Biochemist: The target is the flagellar protein FlhE from Alcaligenes, and the binder is a nanobody, both numbered sequentially.

Target: MKIRFSIASITFIIIQFFSLTSPAYAAASFWTGLQTIKLTSLGMHQFSYNPIQLGHTIPAGAKIHRIEAHMEGDQIDRIASQTYVCWNGTTQCVQMYGKHLTTRFFNDFDASKPIYVVVRVDNFGGLYPPAFSPTSVTVYYTY

Starting design: QVQLVESGGGLVQPGRSLRLSCAASGYDISEHAMAWYRQAPGKQRELVASIHFNGSANYADSVKGRFTISRDNGKNTVYLQMNSLKPEDTAVYYCNVPSRNYWGQGTQVTVSS

Here is the predicted structure of the unmutated complex.
Amino acid sequence: MKIRFSIASITFIIIQFFSLTSPAYAAASFWTGLQTIKLTSLGMHQFSYNPIQLGHTIPAGAKIHRIEAHMEGDQIDRIASQTYVCWNGTTQCVQMYGKHLTTRFFNDFDASKPIYVVVRVDNFGGLYPPAFSPTSVTVYYTY
Amino acid sequence: QVQLVESGGGLVQPGRSLRLSCAASGYDISEHAMAWYRQAPGKQRELVASIHFNGSANYADSVKGRFTISRDNGKNTVYLQMNSLKPEDTAVYYCNVPSRNYWGQGTQVTVSS
Repeated sequence: MKIRFSIASITFIIIQFFSLTSPAYAAASFWTGLQTIKLTSLGMHQFSYNPIQLGHTIPAGAKIHRIEAHMEGDQIDRIASQTYVCWNGTTQCVQMYGKHLTTRFFNDFDASKPIYVVVRVDNFGGLYPPAFSPTSVTVYYTY
Repeated sequence: QVQLVESGGGLVQPGRSLRLSCAASGYDISEHAMAWYRQAPGKQRELVASIHFNGSANYADSVKGRFTISRDNGKNTVYLQMNSLKPEDTAVYYCNVPSRNYWGQGTQVTVSS
């Protein structure tokens, strides 16, 4: 009488489902400044957007993630000008081509510092000065 | 040709809930901040809630813990869930794109017994 033991190989297939959890959003906010800029003459004009003077509370260590700038209205379309967006003064700038800018040029810079819109008017294109443009700056930041 | 159309306002009793929607057209909201403001009669327009393009939300102190702003970029829509409504929440509620100063026409919320 032969007693035969069959060893059944049980292959455990471990299917690991990695939970794809979205990373928690970093703490983030933004500030916006809006003013109607007034271009009175040929040459340089400078407009300051200071978040603290605008009444924004910016968390310590807030870092720029993106900046938007928008020049609105049709008068600016008639003017030959060069426009720059500058951080904390007028020496660190990016050129704005046309009426709308989105830039990461200032990423990781201090988000509590003022932004400057600098416009050099080359000619008014037949428009009788002054020319006006509602102009906004929005600074997106993380902290 | 940007339009922001608010909906979901109405008359409700204190302690009830409403959900506001803001459908945007002519403008892709996915890369921009969105905000809800309100204006009660005889008062200045005030910020209620804002939402970063990454989904992080910020609230006025008067609504923290009761209101929730959210976004659905696939539907180009922003929401305001308003729970535990109080008579002081009575206002016209406006959807806004802060970076472009776009505003909807507003939706009335009235909280009264």

How does it sit?

Structural biologist: All structures and binding effects here are computed, not measured. The nanobody lies mainly across FlhE's strands. In CDR1, Glu31 forms a salt bridge with target Arg66, His32 hydrogen-bonds to Glu68, and Ala33 meets Phe30 and Tyr140. CDR2 covers target Ala28, Ser29 and His65, while CDR3 reaches Leu34, His70, Glu72 and Ser136.

Biochemist: Would a variant with Ala33→Gly and Phe53→Pro lose its grip?

Structural biologist: No, its predicted grip tightens, making it the baseline. Gly33 gives up side-chain contact with target Phe30 and Tyr140 but keeps the backbone hydrogen bond to Tyr140. Pro53 also touches Tyr140, without Phe53's reach to His65 and Arg66. Binder Glu31 loses its salt bridge and His52 leaves Tyr140, while Pro98 gains target Thr32. Smaller residues may seat the loops better, but neither substitution can be credited alone.

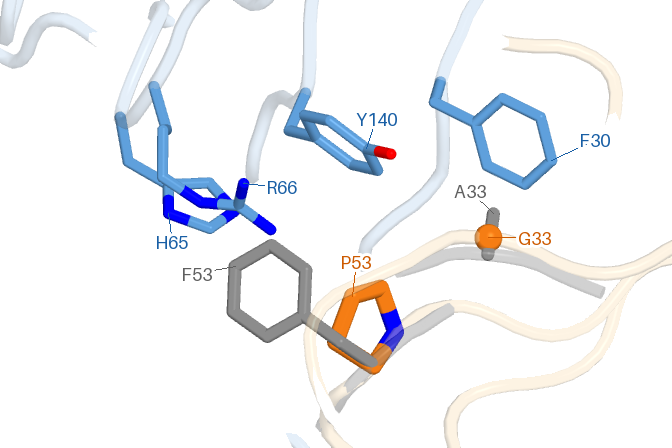
Ala33→Gly and Phe53→Pro near target Phe30, His65, Arg66 and Tyr140, with old side chains gray, new ones orange and target residues blue. These views use one predicted model apiece and draw its polar contacts as dashes; the discussion ignores those that don't recur across predictions.

Biochemist: Is Asn54→Leu, in CDR2, worth pursuing?

Structural biologist: Yes, it is predicted to bind better and joins the baseline. Asn54 only grazes target Tyr25, Ala26 and Ala28, whereas leucine rests against His65, and binder His52 regains Tyr140. That packing may help, though removing asparagine could matter as much.

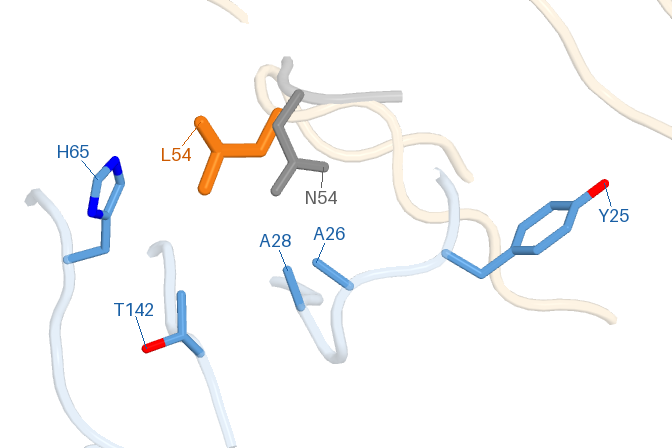
Asn54→Leu with target Tyr25, Ala26, Ala28 and His65.

Biochemist: Should His52→Tyr increase affinity?

Structural biologist: No, a large decrease is expected, with no reliable placement of the binder. His52 fits against target Ala28, Ser29 and Tyr140 and hydrogen-bonds to the Ser29 backbone. Tyrosine is probably too long for that space, and it lacks the ring nitrogens.

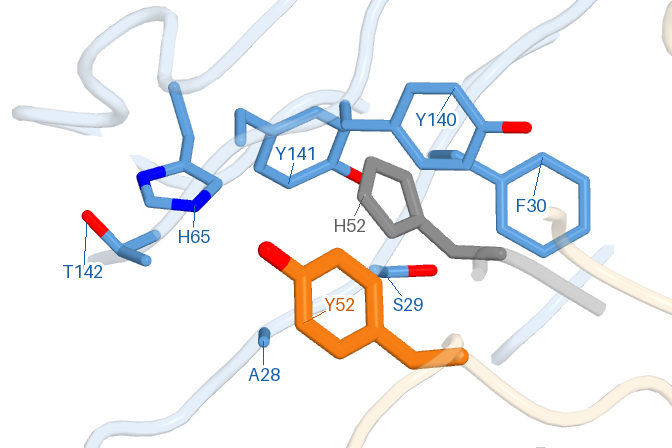
His52→Tyr with target Ala28, Ser29 and Tyr140.

Biochemist: Would Ile51→Pro, next door, loosen the hold?

Structural biologist: Yes, sharply in the prediction, and the binding position becomes uncertain. Ile51 hardly meets target Phe30, so contacts explain little. Proline removes a backbone NH and may distort the strand entering CDR2.

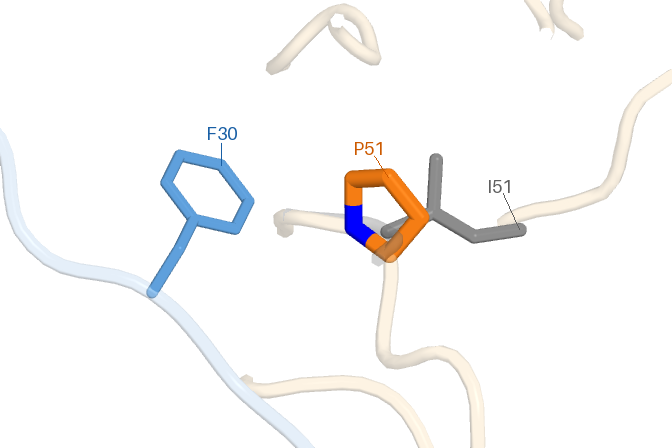
Ile51→Pro near target Phe30, laid onto the baseline's pose.

Biochemist: Is combining Leu54→Phe with Pro98→Tyr worthwhile?

Structural biologist: No, predicted binding is far worse, and no convincing complex emerges. In the baseline, Leu54 touches target His65, and Pro98 in CDR3 touches Phe30 and Thr32. Either new aromatic ring might crowd the interface; this variant cannot say which.

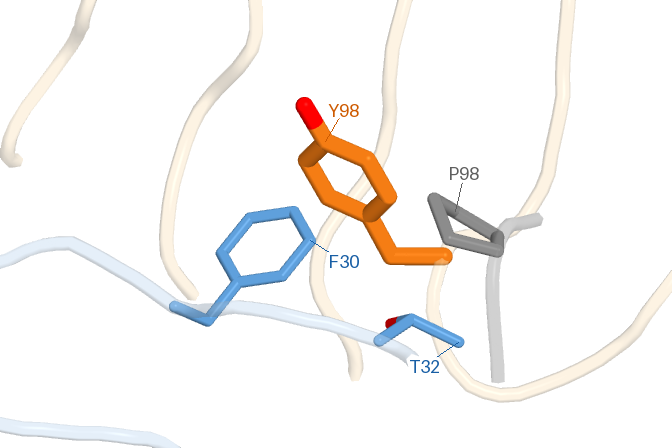
Pro98→Tyr near target Phe30 and Thr32, laid onto the baseline's pose.

Biochemist: Would you expect higher affinity from Asn58→Phe?

Structural biologist: No, I would expect much lower. This CDR2 asparagine hydrogen-bonds to target Ser29 and the backbone of Ala28. Phenylalanine cannot make those bonds and finds no lasting contact instead, which suggests the site needs a polar group.

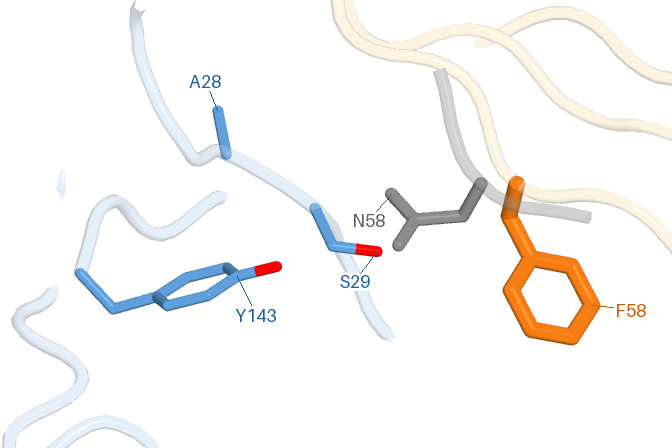
Asn58→Phe with target Ala28 and Ser29.

Biochemist: Does Arg100→Gln, in CDR3, cost any grip?

Structural biologist: Yes, the modelled grip is far weaker. Arginine lies against target His70 and forms a salt bridge with Glu72. Glutamine instead hydrogen-bonds to Glu68, His70 and the target's His100, while binder Ser99 presses against Glu68 and Asn101 bonds to Glu72. These neutral contacts apparently cannot replace the ion pair.

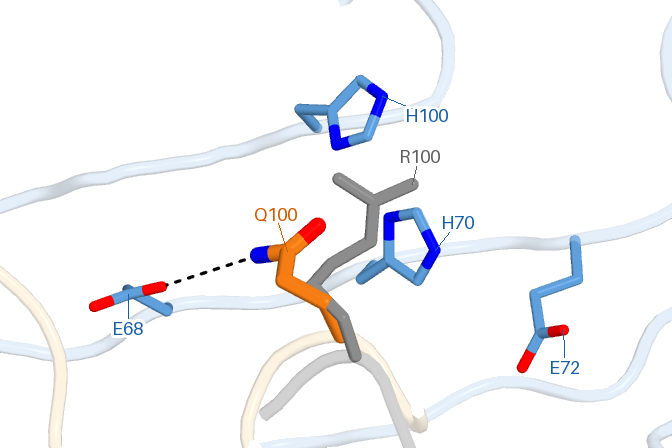
Arg100→Gln with target Glu68, His70, Glu72 and His100.

Biochemist: Is there promise in Met34→Val with Leu54→Asp?

Structural biologist: No, the pair is predicted to bind far worse, without a trustworthy orientation. Met34 in CDR1 only brushes target Phe30, so valine might act by disturbing the nanobody's core. Aspartate puts a charge where leucine meets target His65. Either could be responsible.

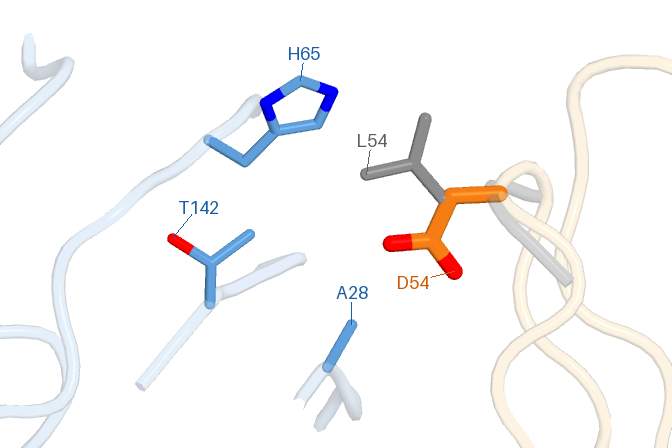
Leu54→Asp near target Ala28 and His65, laid onto the baseline's pose.

Biochemist: Is Asn101→Leu expected to raise affinity?

Structural biologist: No, a steep fall is expected. Both residues sit against the target's Leu34, and although two leucines look well matched, the contacts don't explain the result. Asparagine may help maintain CDR3's shape.

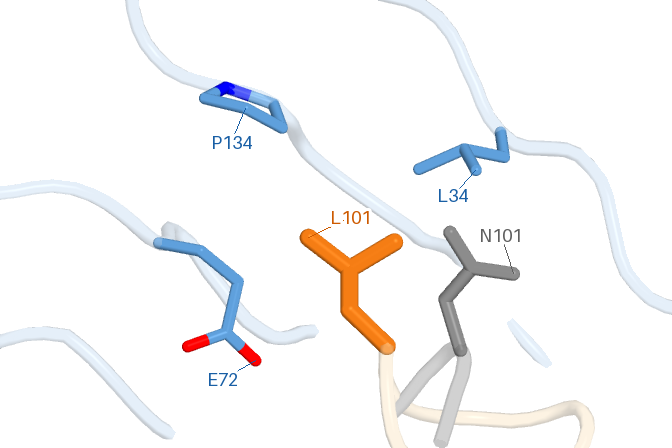
Asn101→Leu with target Leu34, Glu72 and Pro134.

Biochemist: Would Ser56→Ala, in CDR2, weaken the grip?

Structural biologist: No, the computed grip strengthens, and Ala56 enters the baseline. Serine's hydrogen bond to the target Ala26 backbone disappears, while contact with Ala28 remains. Perhaps that bond does not repay the cost of stripping water from the hydroxyl, and a methyl suits its nonpolar neighbor better.

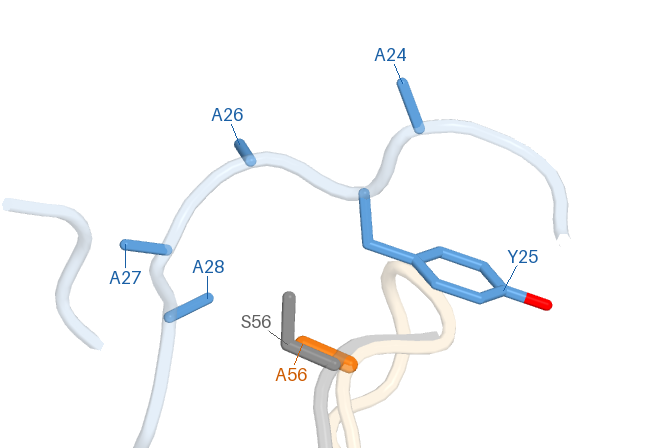
Ser56→Ala with target Tyr25, Ala26 and Ala28.

Biochemist: Is it worth going back with Gly33→Ala and Pro53→Phe?

Structural biologist: No, predicted binding is much poorer. Ala33 again lies against target Phe30 and Tyr140, Phe53 reaches His65 and Arg66, and binder Glu31 recovers its salt bridge. However, Leu54 loses target His65, possibly displaced by phenylalanine. Restored contacts need not mean a better fit, and the glycine–proline pair stays.

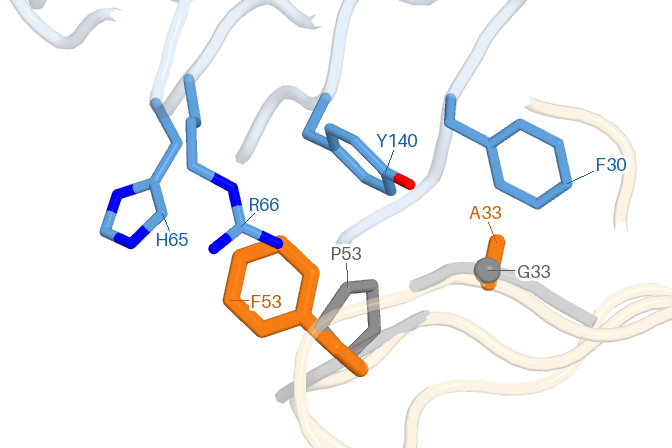
Gly33→Ala and Pro53→Phe with target Phe30, His65, Arg66 and Tyr140.

Biochemist: Should Arg100→Lys improve affinity?

Structural biologist: No, a large drop is expected. Lysine keeps target His70 and hydrogen-bonds to target His100, and binder Pro98 picks up Thr32, but the Glu72 salt bridge disappears. Taken with glutamine, this suggests that arginine's reach and broad guanidinium group matter beyond simply carrying a charge.

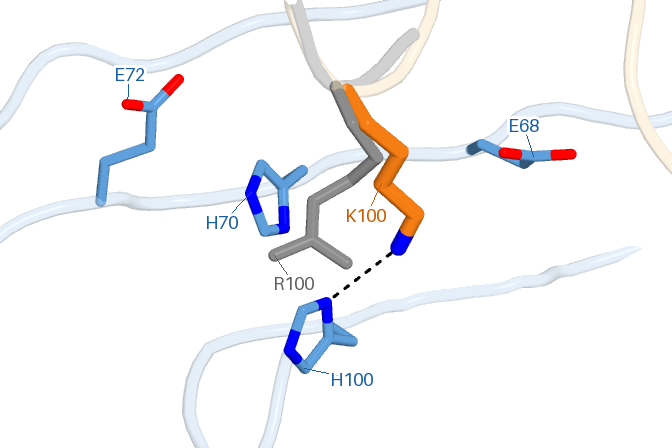
Arg100→Lys with target Glu68, His70, Glu72 and His100.

Biochemist: Would the binder lose grip with Ser99→Ile, also in CDR3?

Structural biologist: Yes, considerably, by prediction. Isoleucine keeps the backbone bond to target Ser136 and spreads across Glu68, Ala69, His70, Ser136 and Val137, but loses serine's hydrogen bond to Glu68 and contact with Thr138. Binder Arg100 gains a bond to His70, while His52 loses its bond to Ser29. Nonpolar bulk against a carboxylate probably costs more than the extra packing returns.

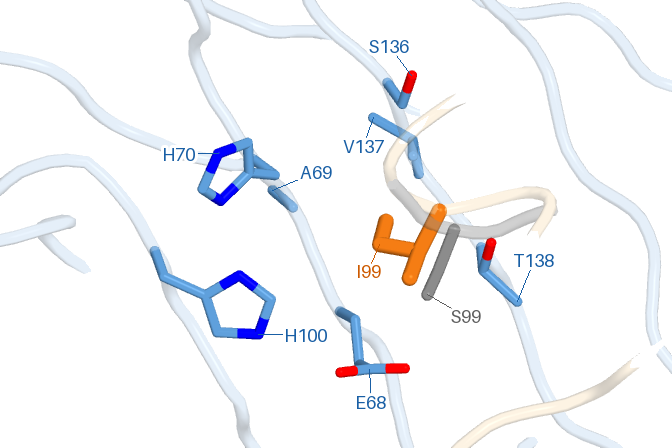
Ser99→Ile with target Glu68, His70, Ser136, Val137 and Thr138.

Biochemist: Is Leu54→Ser worth taking further?

Structural biologist: Not for binding, which is predicted to stay about the same, so leucine remains. Serine leaves target His65 and just skims Ala28. Binder His52 now hydrogen-bonds to His65, giving up Tyr140 and its bond to the Ser29 backbone. That rearrangement may compensate, and leucine's packing seems dispensable.

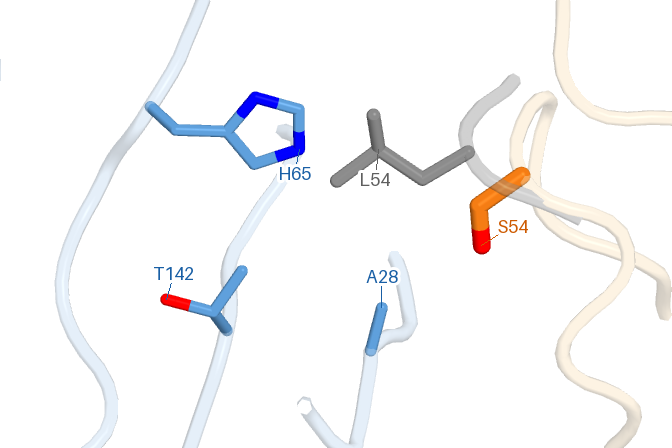
Leu54→Ser with target Ala28, His65 and Thr142.

Biochemist: Is Pro98→Tyr alone expected to increase affinity?

Structural biologist: No, a major decrease is expected, with no dependable bound arrangement. Proline sits against target Phe30 and restrains CDR3; tyrosine probably crowds that spot or frees the loop. This could suffice to explain the earlier pairing with Leu54→Phe, leaving phenylalanine's own effect unknown.

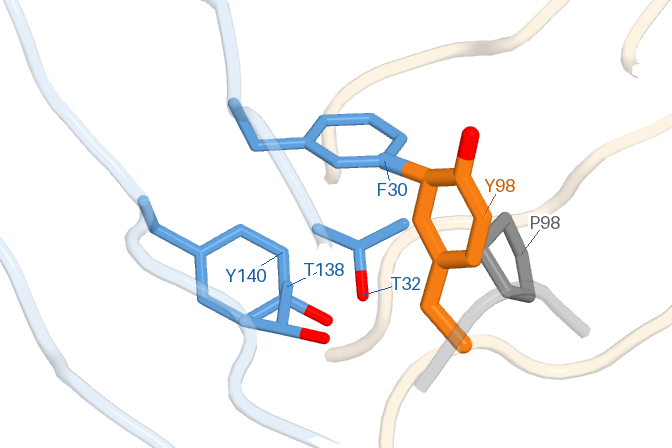
Pro98→Tyr with target Phe30, Thr32, Thr138 and Tyr140.

Biochemist: Which design comes out best overall?

Structural biologist: The one carrying Ala33→Gly, Phe53→Pro, Asn54→Leu and Ser56→Ala. It is predicted to bind far better than the start, with a confidently modelled interface.

Final design: QVQLVESGGGLVQPGRSLRLSCAASGYDISEHGMAWYRQAPGKQRELVASIHPLGAANYADSVKGRFTISRDNGKNTVYLQMNSLKPEDTAVYYCNVPSRNYWGQGTQVTVSS

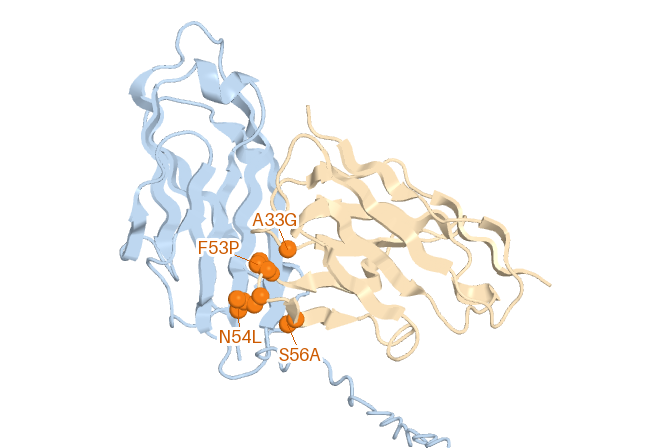
The whole final complex, with the target pale blue, the binder pale orange and side chains differing from the start as orange spheres.

Biochemist: So what does FlhE want from a binder?

Structural biologist: The predictions favor compact residues over the target's Ala28, Phe30 and Tyr140: Gly33 and Pro53 as a pair, along with Ala56 and Pro98. They favor specific polar partners too, with binder His52 and Asn58 at target Ala28 and Ser29, Ser99 at Glu68, and Arg100 at Glu72. Binder position 54 accepts leucine or serine, while Ile51 and Asn101 are best retained.

They disfavor larger aromatics at binder positions 52, 58 and 98, proline at 51, nonpolar replacements like isoleucine at 99 or leucine at 101, and lysine or glutamine at 100. On this surface, a well-fitted side chain tends to fare better in the predictions than one that simply touches more.